# Editing a nanobody against a Lactonifactor glyoxalase-family protein

The target, a Glyoxalase/Bleomycin resistance protein/Dioxygenase superfamily protein from Lactonifactor: MTRELKGGHIGLMTNDMEGTLKWYTETLGFRKTGEFVAPDGAAICFIRNGEITYELIQPPVELPQEACSKVDHYCFESKDIEKDFEECKEKGCRFTTDGIMEAPFWEKGIRFFKIAGASGEELEFCQIL

The starting binder, a 121-residue nanobody: QVQLVESGGRLVQTGGSLRLSCAASGDTFSSYSNGWFRQAPGKEREFVAAIRARSGKPYYADSVAGRFTISRDNAKNTVALQMNSLKPEDTAIYYCAAIELLEGLRWKLYWGQGTQVTVSS

This is the structural model for those sequences.
């Protein structure tokens, strides 16, 4: 990646979407910017304060609390997801998704892929269509 | 392996009510979360409702919130969907799902055969 990266969002798992939304809204002044349900039934809520965006994810199953207390992934905004994908492939990145994925979020959907960082952390590239 | 069998789908009038039932079999029913999904003609399958195994707390798609209620009976290994104030847009094949937590914070859905709900004007 030789171009400047732009932050997209920070992914955070929660077992309690309502309580998490209330806390971030009341404590840290976040505002809701979008709500969706993923094809597998996970509830998704985007919240923002200034330049910081969280993607809150309530899976359709309960997770261990430890999984909810850590960042799940960091997402970079992509203007050309196919170019970013091929550059990551050329550099030998370890993909944790099967190719470029899609989800019906926002007005026209999104395209994204994920890779493992140097310590195994999940990084995402996402293009909002 | 979990097996799911839906029942209760039929023709109802707009504004009517209907209760779907899903019988689950298998040794681990109490550890699975459950959901209802639906597929209208010419559309992709969409989420309707889920209820998580441990908390028992339900959540719903916006299109059905306030009208539908998911419930779970662990003693009978059943999941139900009470559907009130039905609209023609609710016409679909309704699928019961069991949802298993996997390693690595992943999950897998198991599907029933589906039951047809038709809402006439």
């Amino acid at each position: 990646m030789t171009r400047e990266l732009k932050g997209g969002h920070i992914g955070l798992m929660t077992n309690d979407m309502e309580g998490t939304l209330k806390w971030y809204t009341e404590t840290l002044g976040f505002r809701k910017t979008g709500e969706f349900v993923a094809p597998d039934g996970a509830a998704i809520c985007f919240i923002r304060n200034g330049e910081i965006t969280y993607e809150l994810i309530q899976p359709p199953v309960e997770l261990p609390q430890e999984a909810c207390s850590k960042v799940d992934h960091y997402c970079f905004e992509s203007k050309d997801i196919e170019k970013d994908f091929e550059e990551c492939k050329e550099k030998g990145c370890r993909f944790t998704t099967d190719g470029i994925m899609e989800a019906p979020f926002w007005e026209k959907g999104i395209r994204f892929f994920k890779i493992a960082g140097a310590s195994g952390e999940e990084l995402e590239f996402c293009q909002i269509l | 392996q979990v097996q799911l069998v839906e029942s209760g789908g039929r023709l109802v009038q707009t504004g009517g009510s209907l209760r779907l039932s899903c019988a689950a079999s298998g040794d681990t029913f109490s550890s699975y979360s459950n959901g209802w999904f639906r597929q209208a003609p010419g559309k992709e399958r969409e989420f309707v409702a889920a209820i998580r195994a441990r908390s028992g707390k339900p959540y719903y798609a916006d299109s059905v919130a306030g009208r539908f209620t998911i419930s779970r009976d662990n003693a009978k290994n059943t999941v139900a969907l009470q559907m009130n104030s039905l609209k023609p847009e609710d016409t679909a094949i309704y699928y019961c799902a069991a949802i298993e937590l996997l390693e690595g914070l992943r999950w897998k859905l198991y599907w029933g055969q589906g039951t047809q709900v038709t809402v006439s004007s």

The site on the target centred on the loop from Pro59 to Pro64, along with Gln58, Asn15, Asp16 and the stretch from Val37 to Ala43. Residues are numbered sequentially along each chain, not by an antibody scheme.

All structures and binding effects here were computed rather than measured, and may be mistaken. Each trial edited the best design so far, called the parent.

## Trial 1: S55G

The binder's CDR2 Ser55 hydrogen-bonded to target Glu62 through both backbone and side chain. Glycine was predicted to leave binding about unchanged, so the parent stayed. Gly55 made no lasting contact and some neighbouring contacts faded, suggesting these bonds contributed little.

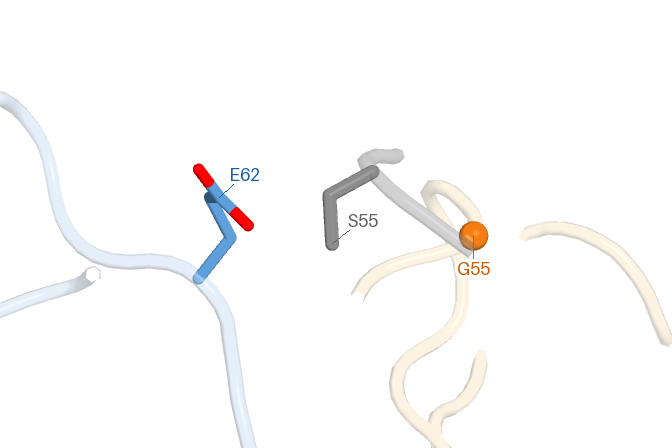
S55G beside target Glu62, with the old side chain gray, the new orange and target residues blue, as in all close-ups. Here and below, any dashes link polar atoms that lie close in one sampled model; only those that persist from model to model count as bonds in the text.

## Trial 2: Y59S

Binder Tyr59, in CDR2, hydrogen-bonded to the backbone of target Gly41 and rested against Ala43. Serine was predicted to diminish binding and was dropped. The complex could not be modelled reliably; serine's hydroxyl probably cannot reach as far as tyrosine's.

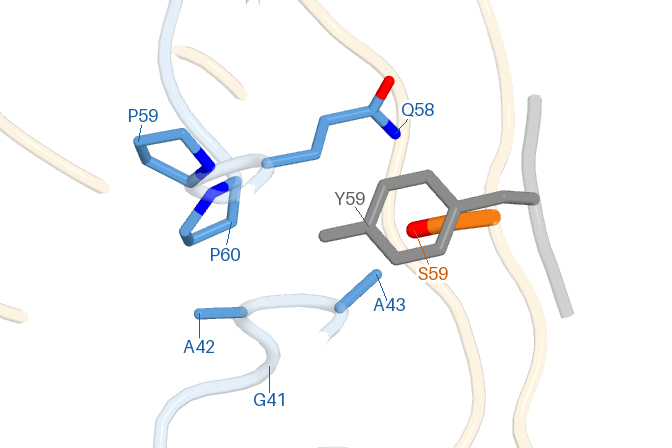
Y59S near target Gly41, Ala43 and Pro60.

## Trial 3: Y59I

Isoleucine replaced the same tyrosine, the partner of target Gly41 and Ala43. Predicted binding diminished, and the parent was retained. The docking was uncertain, but hydrophobic bulk apparently could not replace the ring and hydroxyl.

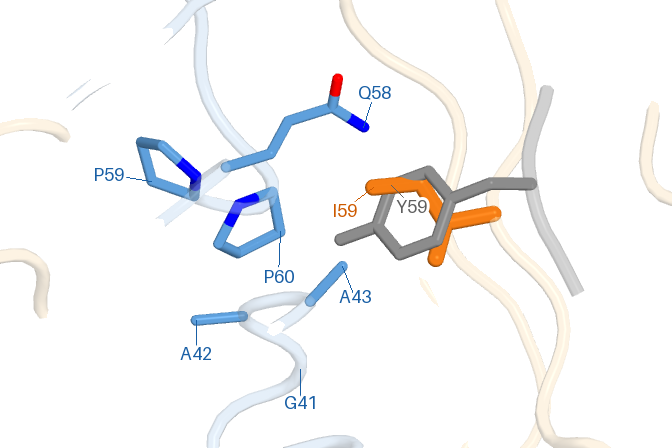
Y59I near target Gly41, Ala43 and Pro60.

## Trial 4: R52M

In CDR2, binder Arg52 hydrogen-bonded to the backbone of target Asn15 and lay along Gln58 and Pro60 to Glu62. Methionine was predicted to preserve binding without improving it, and was not kept. It still touched Pro60 to Glu62, so covering that loop probably mattered more than carrying a charge.

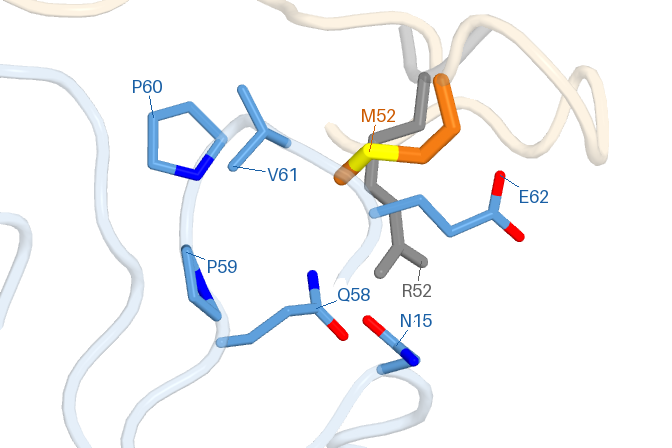
R52M among target Asn15, Gln58 and Pro60 to Glu62.

## Trial 5: R54K

The binder's CDR2 Arg54 leaned on target Glu62 and bonded to it through its own backbone. With lysine, predicted binding held steady, and the parent stood. Both contacts survived, as suits a conservative swap.

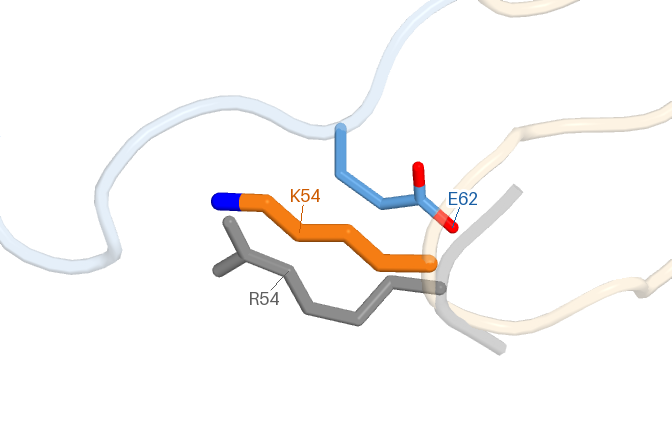
R54K beside target Glu62.

## Trial 6: R54E, K57R, I99L

Binder Arg54 touched target Glu62, Lys57 formed salt bridges with Asp16 and Glu18, and CDR3 Ile99 sat against Pro60 and Val61. Together the edits were predicted to diminish binding greatly and were discarded. No dependable model emerged. Charge repulsion from Glu62 or a poorer fit at position 99 could be responsible.

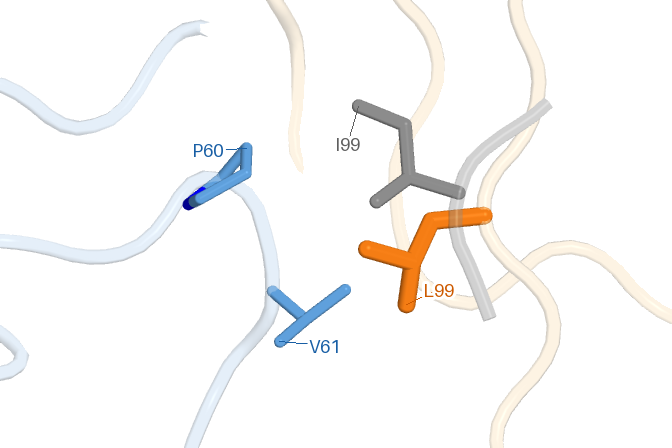
I99L, laid onto the parent's pose, beside target Pro60 and Val61.

## Trial 7: Y59L

Leucine took the place of binder Tyr59, which had contacted target Gly41 and Ala43. It was predicted to diminish binding and was set aside. The binder's placement was unclear, though leucine, like isoleucine, cannot supply tyrosine's hydrogen bond.

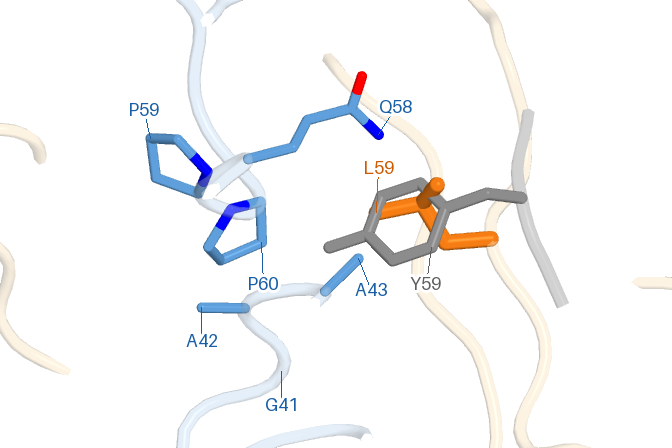
Y59L near target Gly41, Ala43 and Pro60.

## Trial 8: S33D, R54K, L101V

Binder Ser33, in CDR1, bonded to the backbone of target Pro60 and touched Val61. Arg54 met Glu62, and CDR3 Leu101 met Val61 and Leu63. Predicted binding diminished sharply, leaving the parent in place. No trustworthy complex resulted. Since R54K alone was neutral, suspicion falls on the acid near Glu62 or the shortened side chain at 101.

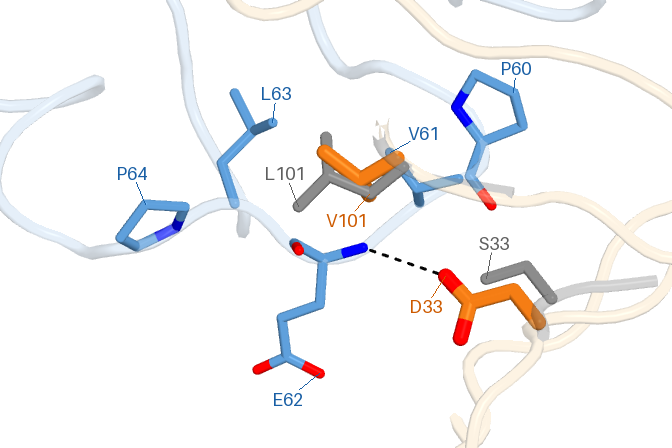
S33D and L101V along target Pro60 to Pro64.

## Trial 9: S33F, R54Y, W107H

Binder Ser33 contacted target Pro60 and Val61, and Arg54 contacted Glu62. CDR3 Trp107 covered Met13, Asp40 and Pro59 to Val61, and hydrogen-bonded to Asp40. The combination was predicted to diminish binding severely and was rejected. Its pose was unresolved; losing tryptophan's broad surface and crowding position 33 are both plausible causes.

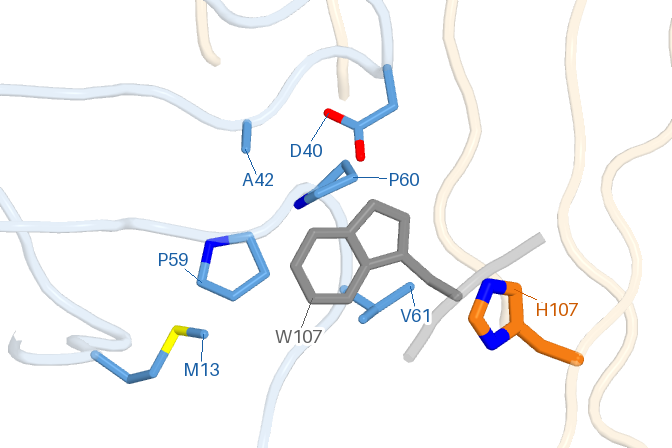
W107H, laid onto the parent's pose, among target Met13, Asp40 and Pro59 to Val61.

## Trial 10: L109G

The binder's CDR3 Leu109 only grazed target Asp40. Glycine was predicted to diminish binding, so the parent remained. The model was unreliable, and so slight a contact hardly explains the loss. Glycine may have loosened CDR3.

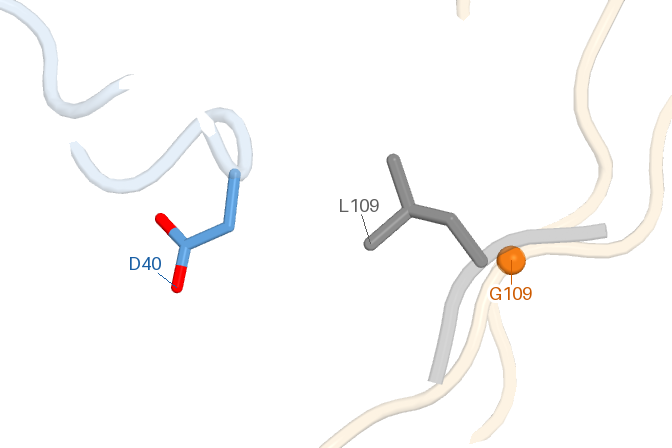
L109G near target Asp40.

## Trial 11: S33K, A53N, R54Q

Binder Ser33 lay against target Pro60 and Val61, while CDR2 Ala53 brushed Glu62 and Arg54 bonded to it. These edits were predicted to diminish binding greatly and went no further. Without a credible complex, blame is unclear, though lysine may be too large for position 33.

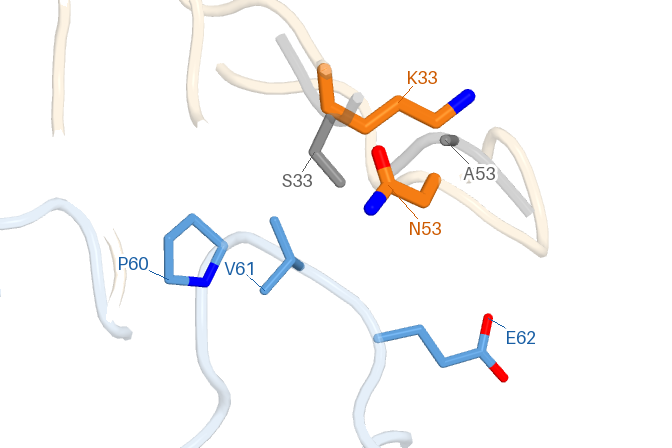
S33K and A53N beside target Pro60 to Glu62.

## Trial 12: L109H

Histidine replaced binder Leu109, at the fringe of target Asp40. It was predicted to boost binding, and this design became the parent. His109 nestled against Asp40 and hydrogen-bonded to its backbone, although binder Lys57 lost its bridge to Asp16. A polar ring probably suits this acidic loop better than leucine, while supplying bulk that glycine lacks.

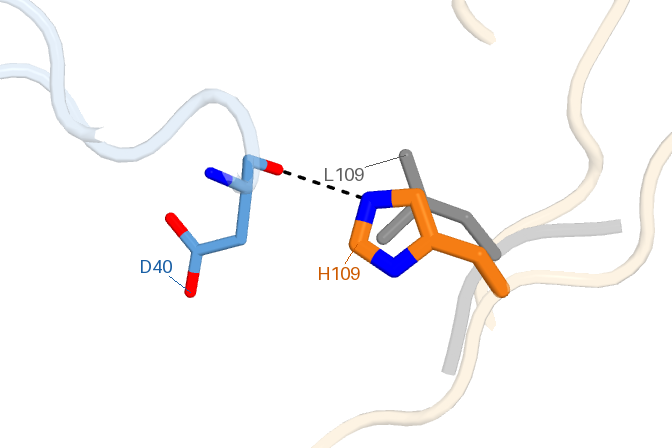
L109H beside target Asp40.

## Trial 13: S30E, R52Y, L105N

The binder's CDR1 Ser30 had no persistent target contact, Arg52 spanned target Asn15, Gln58 and Pro60 to Glu62, and CDR3 Leu105 touched the helix residue Ala67. The trio was predicted to boost binding and was carried forward.

Tyr52 lay against Asn15, Val61 and Glu62, and hydrogen-bonded to Gln58 and the Pro59 backbone. Asn105 bonded to target Asp72, while Glu30 stayed clear. Binder Ser33 switched its backbone partner from Pro60 to Glu62, and Lys57 regained Asp16. Tyrosine's mix of packing and hydrogen bonding is an appealing explanation, but this trial could not apportion credit.

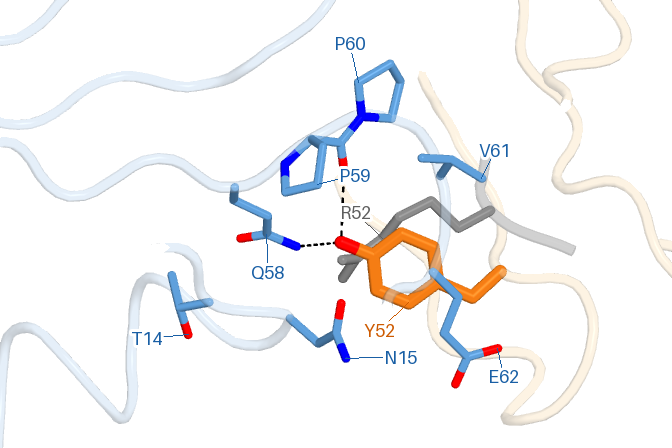
R52Y among target Asn15 and Gln58 to Glu62.

## Trial 14: N34F, R54K, P58A

Binder Asn34 in CDR1 and Pro58 in CDR2 made no regular contact with the target, and Arg54 kept a backbone bond to Glu62. Predicted binding received a boost, making this the new parent.

Lys54 retained that bond, and neither Phe34 nor Ala58 engaged the target. Binder Tyr52 gained contact with Pro60, while Leu101 lost Leu63 and Asn105 lost its bond to Asp72. These contacts do not clearly explain the gain, which may reflect reshaped binder loops.

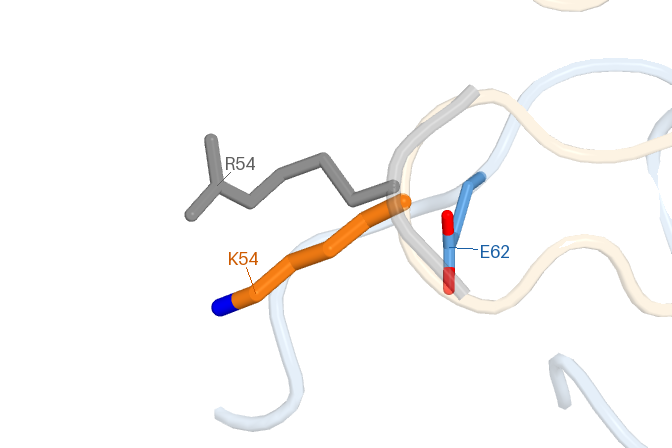
R54K beside target Glu62.

## Trial 15: S55L, Y59I, L101R

Binder Ser55 bonded to target Glu62, and Leu101 touched Val61. Tyr59 by now lay along Gln58 to Pro60 and bonded to the backbones of Gly41, Gln58 and Pro59. The set was predicted to diminish binding and was not adopted.

Leu55 kept the backbone bond, Arg101 shifted to Leu63 and Pro64, and Ile59 touched only Gln58. Losing tyrosine's bonds probably contributed, since Y59I alone had also been unfavorable.

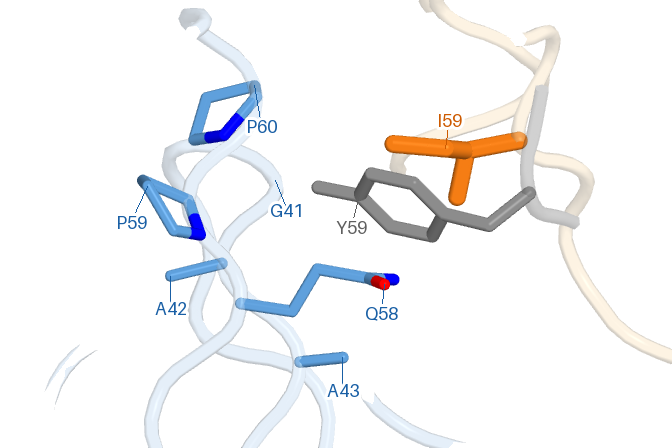
Y59I near target Gly41 and Gln58 to Pro60.

## Trial 16: S33V, Y59L, N105R

Binder Ser33 contacted target Val61 and the Glu62 backbone, Tyr59 bridged Gly41 and Gln58 to Pro60, and Asn105 skimmed Met13, Leu63, Ala67 and Asp72. A steep drop in binding was predicted, and the parent was kept. The arrangement was too uncertain to read, but removing the hydroxyls at 33 and 59 likely cost backbone bonds.

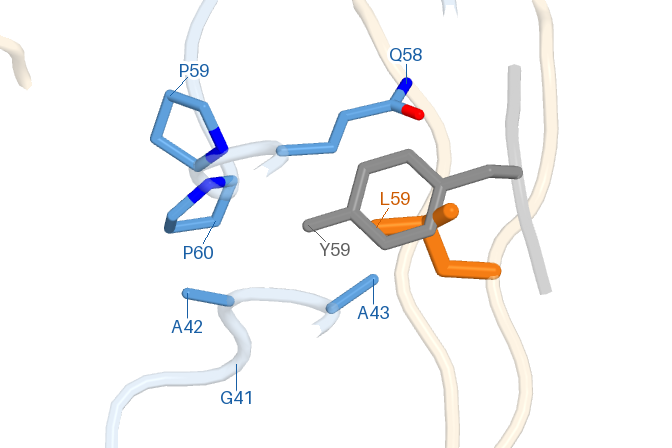
Y59L near target Gly41 and Gln58 to Pro60.

## Trial 17: Y52S

Binder Tyr52 covered target Asn15 and Pro60 to Glu62, and bonded to Gln58 and Pro59. Serine was predicted to diminish binding greatly and was discarded. Ser52 scarcely reached Glu62, and binder Ser33 and Lys54 lost their bonds to that residue. Since arginine and methionine had also served here, a large side chain seems necessary to support the surrounding contacts.

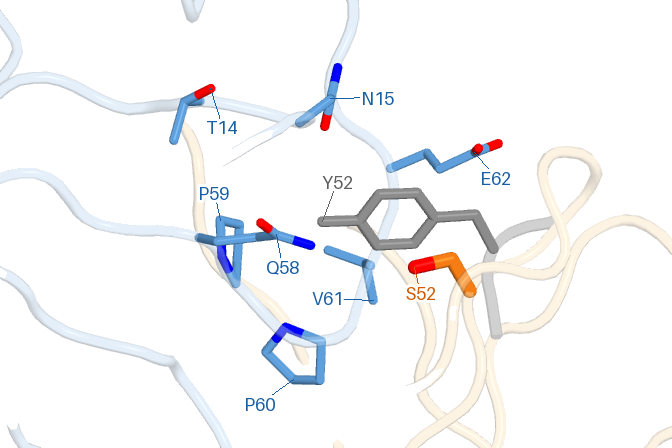
Y52S among target Asn15 and Gln58 to Glu62.

## Trial 18: A50R

The binder's CDR2 Ala50 sat against target Pro60. Arginine was predicted to diminish binding, so the parent stood. Arg50 still touched Pro60 and bonded to the Gly41 backbone, but binder Tyr59 lost its bonds to Gly41 and Gln58, and Tyr52 lost Pro60. The long side chain probably displaced more useful neighbours.

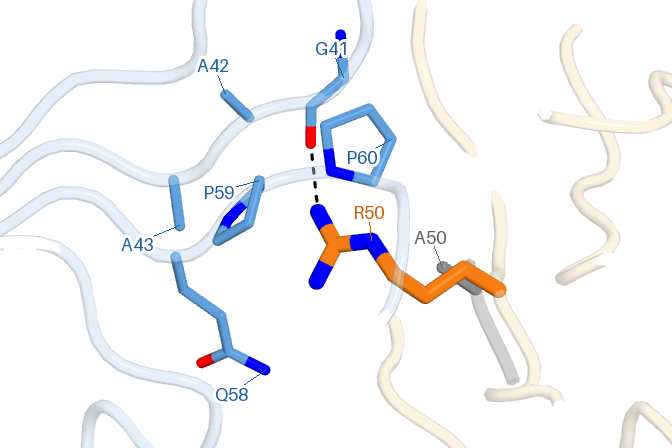
A50R between target Gly41 and Pro60.

## The final design

The best design came from trial 14 and carried S30E, N34F, R52Y, R54K, P58A, L105N and L109H. It was predicted to bind far better than the start, with moderate confidence in the modelled interface.

Its sequence: QVQLVESGGRLVQTGGSLRLSCAASGDTFESYSFGWFRQAPGKEREFVAAIYAKSGKAYYADSVAGRFTISRDNAKNTVALQMNSLKPEDTAIYYCAAIELLEGNRWKHYWGQGTQVTVSS

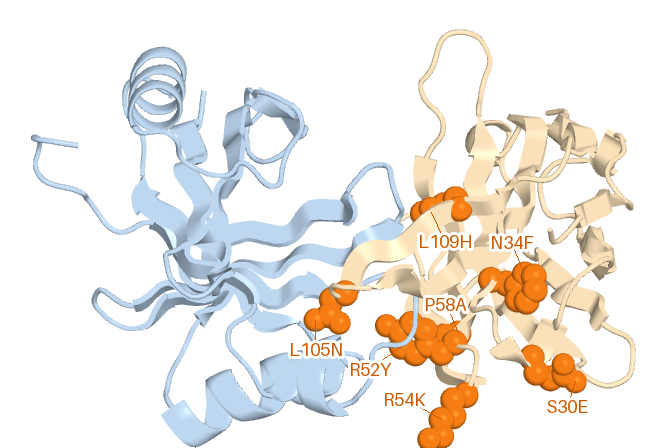
The whole final complex, with the target pale blue, the binder pale orange and side chains that differ from the start as orange spheres.

## What this target wants

The predictions favor surrounding the target's Gln58 to Glu62 stretch with side chains that both pack closely and hydrogen-bond to its backbone. On the binder, that meant tyrosine at 59 and a large residue at 52, where tyrosine featured in the best design. Ala50 left room for both. Near target Asp40, the models preferred histidine at 109 to leucine or glycine.

Binder Trp107, Ile99 and Leu101 supplied hydrophobic contact around target Val61, while framework Phe37 and Phe47 covered Gly41 and its neighbours. None was edited alone, so their individual value remains uncertain. The same holds for Ser33, although every combination that replaced it fared poorly. At the edge, glycine at 55 and lysine at 54 were tolerated.

The predictions argue against serine or aliphatic residues at 59, a tiny side chain at 52, glycine at 109, and arginine at 50, whose new hydrogen bond came at its neighbours' expense.